# Minibinder variants against an archease domain-containing protein

The target was an archease domain-containing protein from unclassified candidate division NC10.

Target sequence: MRDETGFEIFAVTADKGIRAWGRDLPEVFVNAARGMWSLMVEPGTARLQEMLPVRVEAGDRETLLVAWLNELLYLHEAEEFVAAEFAIKELKDTTLEAEVWGERVDRARHALVGHVKAATYHMLQVSPTAGGWEAQIVVDV

Starting binder sequence: SLKEEIKAFLKALYHGVQAVRATGKKEYRNIKEKIRKELGEEKAKKPVEEVIKAYNKFKKASDKVFDAIVELFKIHRRIFGQ

Predicted starting complex, target first:
């Protein structure tokens, strides 16, 4: 049984696919982020101590999803941040503004369970459904 | 400010190297698949081995550049306090 909102992970050869769904596009983008983060950090180990603003732009809705996920990877890799909660404040066809809550990496408390190298354009799709929206994307692990 | 200008430069380098890595991996997959389709599995073995070797050299170099950029972000934080 599938919830109204959520994500699932699937295998694509040696990489991972994320399928995310929700009642609207912001919820789908949040669930895609949750899916990607589940591949890197065990859920529930990060505290909501710091908020980082995120703004990304892209040419269309599908490439905007890629930009969103790659910006989150930037925060993890370059800023040593572990994201735990995501609030999309504005989502248009080519722009996204969000607040990302979490904390800096703490190797004693955070269970780092994997590495995602990049969100890619492989199998990239953002489509309406009968009950809302769905997206899929392959991330390079 | 100088802190912000340097960070913007490093962020551009980060995203630039990630785009190069993603493009290189995409083209690597495409080239292997095309060789296999055109030559068949047996005749494709040697050409695919050469593509794999070239990609591994590319990956090793690009991974080192990525690691250096991440190290520069650590240095930036140490100098400017975040």
């Amino acid at each position: 049984m599938r919830d109204e909102t959520g994500f699932e992970i699937f295998a694509v050869t040696a990489d991972k696919g994320i399928r995310a769904w929700g009642r609207d596009l912001p919820e789908v983008f949040v669930n895609a982020a949750r899916g990607m983060w589940s591949l890197m950090v065990e859920p529930g180990t990060a505290r909501l101590q710091e908020m980082l603003p995120v703004r990304v732009e892209a040419g269309d809705r599908e490439t905007l999803l890629v930009a969103w996920l790659n910006e989150l990877l930037y925060l993890h890799e370059a800023e040593e941040f572990v994201a735990a909660e995501f609030a999309i404040k504005e989502l248009k066809d080519t722009t996204l503004e969000a607040e990302v809550w979490g904390e800096r990496v703490d190797r004693a408390r955070h269970a780092l369970v994997g590495h995602v190298k990049a969100a890619t354009y492989h199998m990239l799709q953002v489509s309406p459904t009968a009950g809302g929206w769905e997206a899929q994307i392959v991330v390079d692990v | 400010s100088l802190k912000e200008e340097i960070k913007a430069f490093l962020k551009a380098l980060y995203h630039g190297v990630q785009a190069v890595r993603a493009t290189g991996k995409k083209e690597y997959r495409n080239i292997k698949e095309k060789i296999r389709k055109e030559l068949g599995e047996e005749k494709a073995k040697k050409p695919v081995e050469e593509v794999i070797k070239a990609y591994n050299k590319f990956k090793k170099a690009s991974d080192k550049v990525f690691d250096a950029i991440v190290e520069l972000f650590k240095i930036h934080r140490r100098i400017f306090g975040q």

All structures and binding outcomes here were computed predictions, not measurements.

## The target helix around Tyr74

Introduced together into the starting design, A8R, Y14F and F73I produced a predicted loss in binding. Binder Tyr14 had hydrogen-bonded to the backbone of target Leu73 and Tyr74 and rested against Tyr74 and Glu77. Binder Phe73 had covered target Tyr74 and Ala78, while binder Ala8 had no stable partner. The variant could not be placed reliably on the target, and no single swap could be blamed. The start remained the current lead.

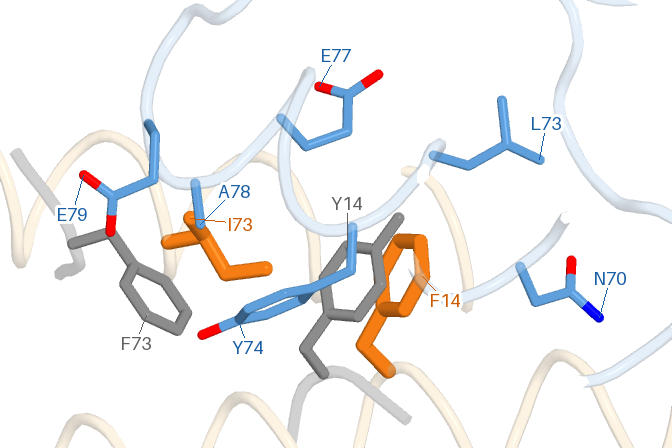
Y14F and F73I near target Leu73, Tyr74, Glu77 and Ala78, with old side chains in gray, new ones in orange and target residues in blue. Dashes in these pictures mark polar contacts in a single prediction; the text counts only contacts that most of the models share.

If tested, K11R was expected to come out level with the current lead. Either side chain on the binder's first helix formed a salt bridge with target Glu71 and lay against Tyr74, so the two long cations appeared interchangeable. Lysine stayed.

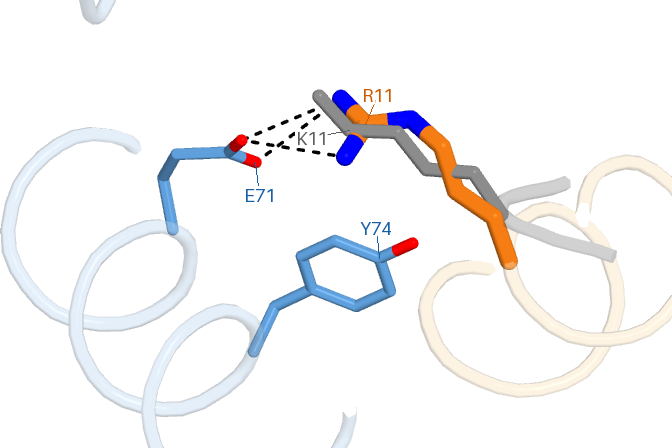
K11R beside target Glu71 and Tyr74.

The R77V design was predicted to associate far less readily than the current lead and was dropped. Arg77, on the binder's second helix, had paired with target Glu80 and hydrogen-bonded to the backbone of Ala78 near the end of the target helix. Valine can do neither, and the model gave no dependable binding position, suggesting that the arginine was an anchor.

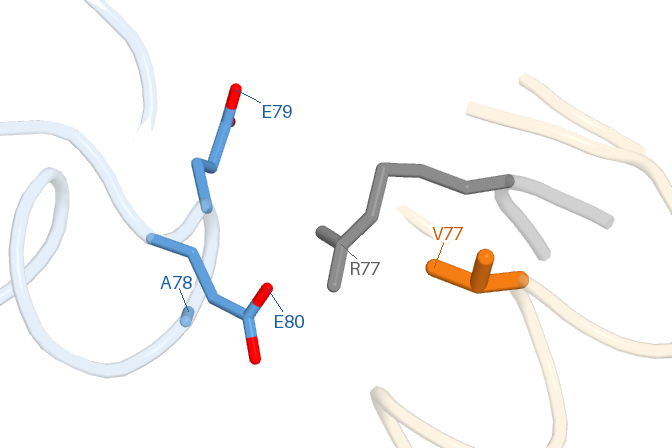
R77V beside target Ala78, Glu79 and Glu80.

Added to the current lead, K11G, Y14F and R29E produced a predicted gain in binding, and all were carried forward. Binder Gly11 lost the salt bridge to target Glu71 and only grazed Tyr74. Binder Phe14 gave up the tyrosine's hydrogen bonds but lay across target Leu73, Tyr74 and Glu77. Binder position 29 traded a salt bridge with target Asp15 for contact with His122.

Elsewhere, binder His15 settled against target Tyr74, and binder Gln18 gained a hydrogen bond to target Asn70 and contact with Ala118, though binder Lys25 lost its bridge to target Asp140. Better seating of the first helix may have outweighed the losses, but the credit belonged to the set.

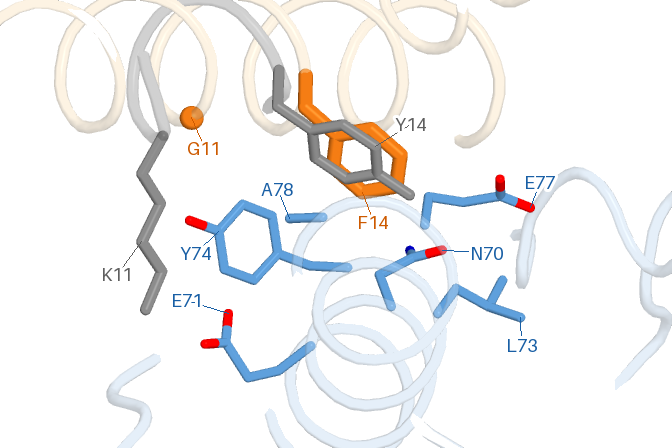
Y14F and K11G near target Glu71, Leu73, Tyr74 and Glu77.

K7A was expected to finish even with the current lead and was not kept. Binder Lys7 had formed a salt bridge with target Glu79, whereas alanine only brushed target Tyr74. That bridge probably contributed little, as is common for ion pairs open to water.

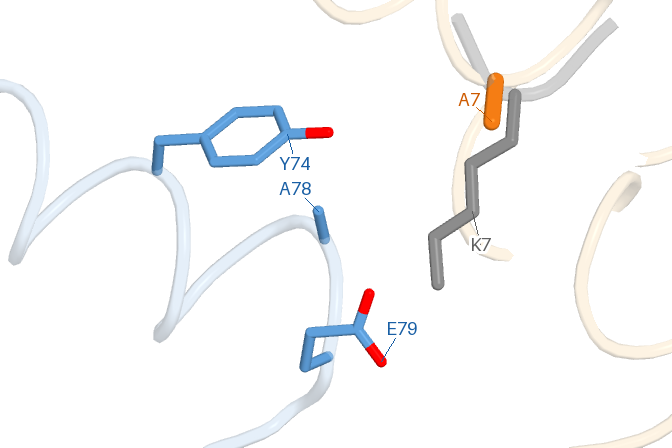
K7A near target Tyr74, Ala78 and Glu79.

## Around target Asp15 and Lys117

The K25R design was modelled as associating more readily and became the current lead. Like the lysine, binder Arg25 paired with target Asp15 and lay along Thr120 and His122. Binder Lys59 gained a bridge to target Asp15, while binder Asp63 eased away from target Lys117 and the like-charged Asp140. Arginine's broader charged group may have fitted better, but its unchanged partners did not explain the gain.

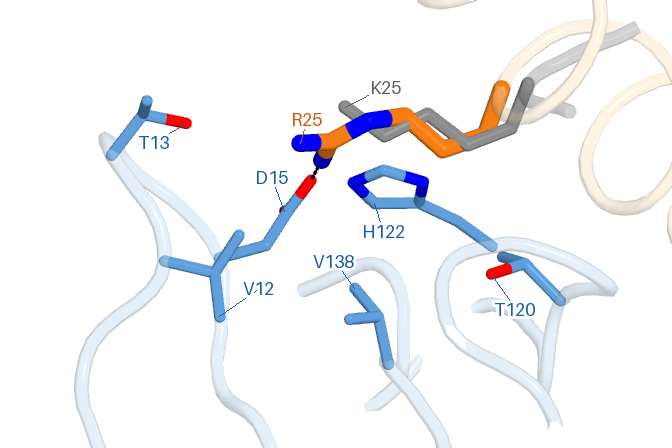
K25R among target Thr13, Asp15, Thr120 and His122.

Placed in the current lead, D63W produced a large predicted loss in binding and was discarded. Binder Asp63 had formed a salt bridge with target Lys117, and tryptophan instead leaned on Lys117 and Val141. Binder Asp67 picked up a bridge to the same target lysine without rescuing the design, so the ring's bulk may have mattered alongside the lost charge.

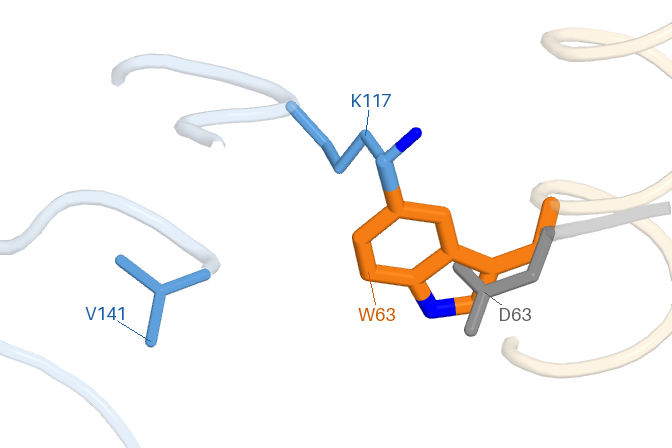
D63W beside target Lys117 and Val141.

## Opposite target Glu71

If tested, G11K was expected to come out ahead of the current lead, and it was carried forward. The restored binder lysine again bridged to target Glu71 and lay against Tyr74. Some other contacts lapsed, including binder His15 with target Tyr74 and binder Lys59 with target Asp15. The result suggested that the earlier triple swap had advanced despite its glycine.

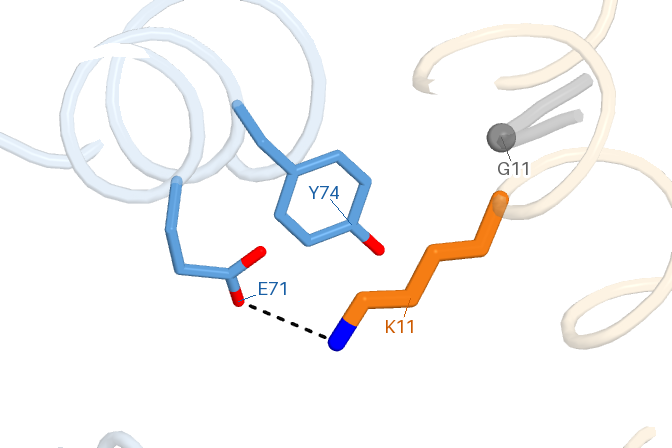
G11K beside target Glu71 and Tyr74.

The K11A design was predicted to associate less readily than the current lead, so lysine stayed. Binder Ala11 still touched target Tyr74 but could not pair with Glu71. With lysine and arginine about equal, and glycine and alanine behind lysine, this position appeared to need a long, positive side chain.

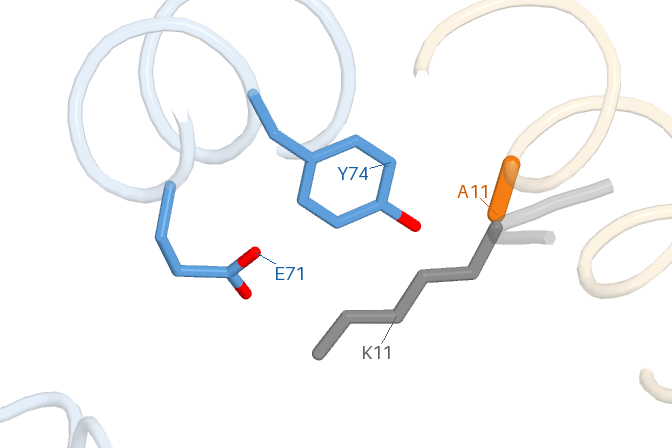
K11A beside target Glu71 and Tyr74.

## Around target Tyr121 and Asp140

Introduced into the current lead, A22K produced a large loss in predicted binding and was dropped. Binder Ala22 had sat against target Thr120 and Tyr121. Lysine kept those contacts and added a hydrogen bond between its backbone and that of Tyr121. However, binder Gln18 lost its bond to the backbone of target Lys117, and binder Arg21 replaced Arg25 in a bridge to target Asp140. The longer side chain probably disturbed a close fit.

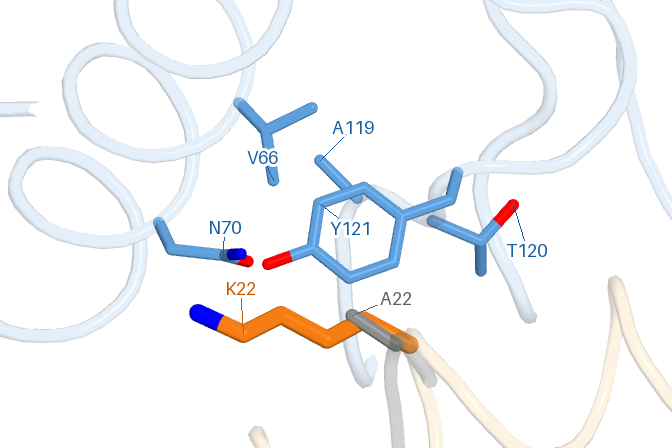
A22K near target Asn70, Ala119, Thr120 and Tyr121.

Together, A19E and R21K were expected to come out ahead, and this design became the current lead. Binder Ala19 had no lasting contact, whereas Glu19 lay against target Tyr121 and hydrogen-bonded to it. Binder Lys21 kept the arginine's contact with target Lys117, reached Ala118 and paired with Asp140. Binder Arg25 exchanged its bridge to target Asp140 for a bond to the Thr13 backbone, and binder Tyr55 bonded to target Asp15. The wider polar network plausibly helped, though neither swap was tried alone.

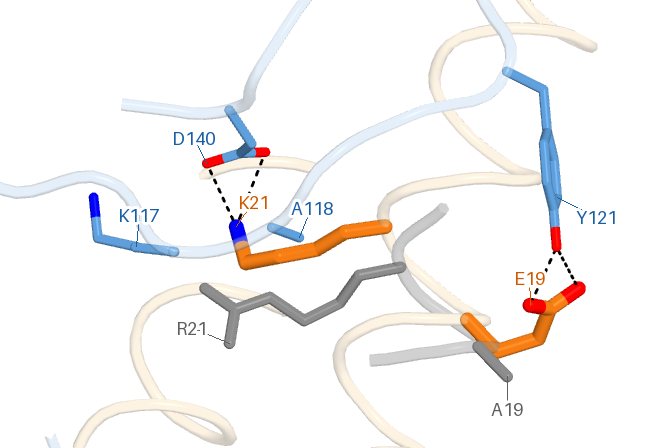
R21K and A19E near target Lys117, Ala118, Tyr121 and Asp140.

The K59R design was computed to associate about as readily as the current lead and was not adopted. Both binder residues bridged target Asp15 and Asp140 and bonded to the Val141 backbone. Arginine added a bond to the backbone of target Ala14, but binder Tyr55 lost its bond to target Asp15. Either cation seemed to suit this acidic pair.

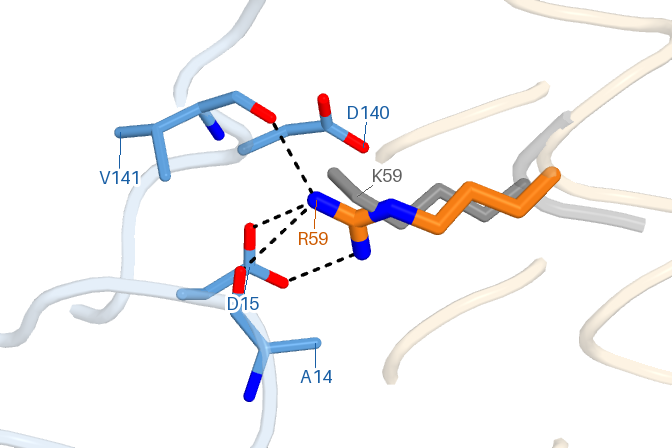
K59R among target Ala14, Asp15, Asp140 and Val141.

In the current lead, K21L and F73W produced a predicted drop in binding, and neither was kept. Binder Leu21 touched the same target residues as lysine but could not form the Asp140 salt bridge. Binder Trp73 covered target Tyr74 and Ala78, as phenylalanine had. Binder Tyr55 and Lys59 also lost their links to target Asp15. The thinner polar network was a plausible cause, although the larger ring could have contributed.

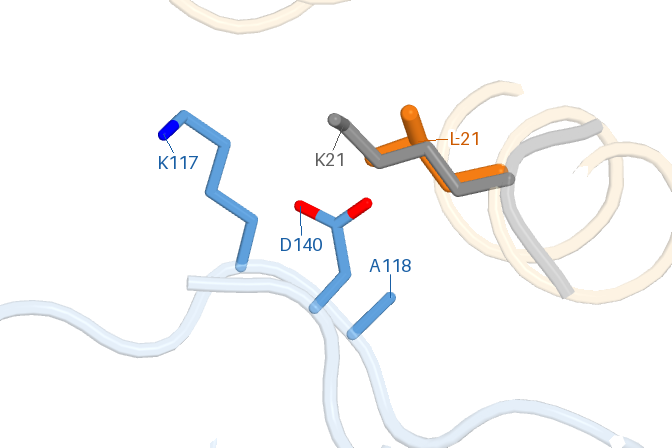
K21L beside target Lys117, Ala118 and Asp140.

If tested, the design with K21E, E29S and R77A was expected to fall far behind the current lead, and it was set aside. Binder Glu21 put a negative charge beside target Asp140, while binder Ser29 hydrogen-bonded to target His122. Binder Ala77 lost the arginine's hold on target Glu77, Ala78 and Glu80. This echoed R77V, but the damage could not be divided among the swaps.

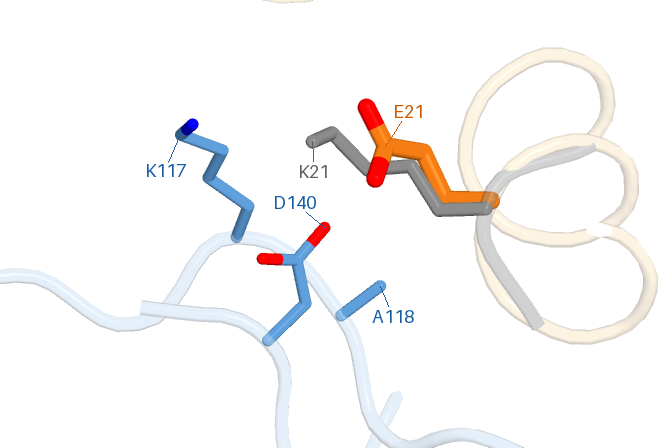
K21E beside target Lys117, Ala118 and Asp140.

## The target loops at His115, His122 and Val141

The design combining F9E, T23V and F66Y was predicted to associate about as readily as the current lead. Binder position 9 still had no consistent partner, and binder Val23 sat more fully against target Tyr121 than threonine had. Binder Tyr66 kept the ring's contacts with target Glu77, His115 and Lys117 and added hydrogen bonds to the first two. Such bonds may only repay the cost of displacing water. None of the swaps was retained.

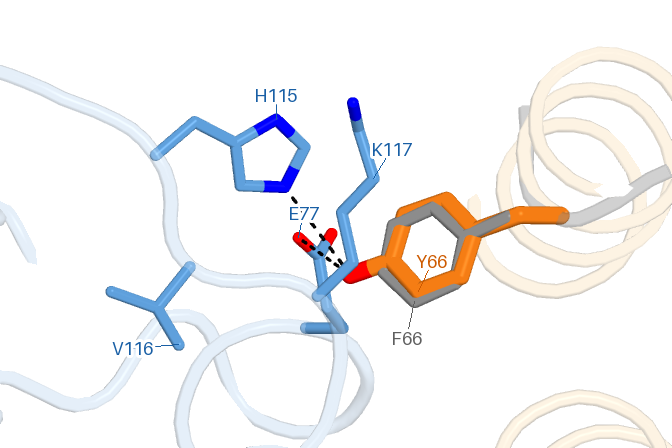
F66Y near target Glu77, His115, Val116 and Lys117.

Introduced into the current lead, F66H produced no net change in predicted binding, so phenylalanine stayed. Binder His66 bonded to target His115 and remained against Lys117 but no longer reached Glu77. The site appeared to tolerate rings of differing polarity.

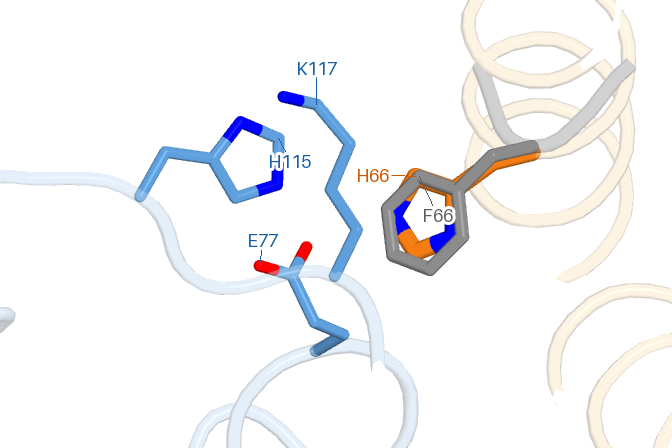
F66H near target Glu77, His115 and Lys117.

K26Q was expected to come out level with the current lead and was not carried forward. Binder Gln26 rested on target Tyr121, as lysine had, and added a bond to the His122 backbone. Neither that bond nor the original charge seemed decisive.

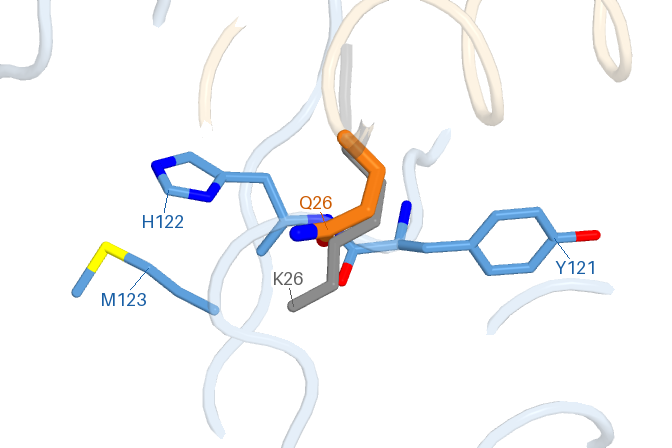
K26Q beside target Tyr121, His122 and Met123.

The design with K21R and K59Y was modelled as associating less readily than the current lead and was dropped. Binder Arg21 kept the bridge to target Asp140 but lost contact with Ala118. Binder Tyr59 still bonded to the backbone of target Val141 but gave up the salt bridges to Asp15 and Asp140. Binder Gln18 also let go of target Lys117 and Ala118. Removing a cation from the acidic pair was a likely cost, though neither swap was isolated.

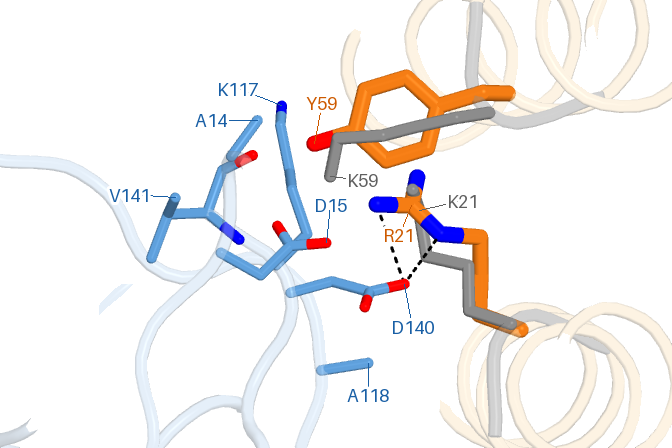
K21R and K59Y near target Asp15, Lys117, Ala118, Asp140 and Val141.

## The whole interface

The best design overall carried Y14F, A19E, R21K, K25R and R29E, with binder Lys11 restored, and was predicted to bind far better than the start.

Final binder sequence: SLKEEIKAFLKALFHGVQEVKATGRKEYENIKEKIRKELGEEKAKKPVEEVIKAYNKFKKASDKVFDAIVELFKIHRRIFGQ

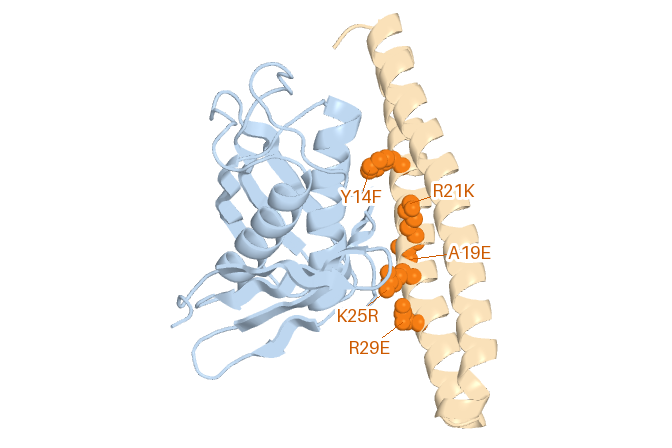
The final complex, with the target in pale blue, the binder in pale orange and side chains that differ from the start as orange spheres.

The predictions favored long, positive binder side chains facing the target's acids: lysine or arginine at 11 for Glu71, arginine at 25 for Asp15, either cation at 59 for Asp15 and Asp140, and arginine at 77 for Glu80 and the nearby backbone. Binder Lys21 opposite target Asp140 and binder Glu19 opposite target Tyr121 were favored as a pair.

In the modelled complex, binder Phe14 and Phe73 covered the target helix around Tyr74, and binder Gln18 bonded to target Asn70 and the Lys117 backbone. Binder positions 7, 26 and 66 tolerated the swaps tried, and extra hydrogen bonds alone did not ensure a predicted gain.

The predictions also favored keeping binder Ala22 small against target Thr120 and Tyr121, and binder Asp63 compact and acidic beside target Lys117. They argued against bulk at either site, short uncharged residues at binder positions 11 and 77, and, less certainly, a neutral or acidic residue at 21 or a neutral one at 59.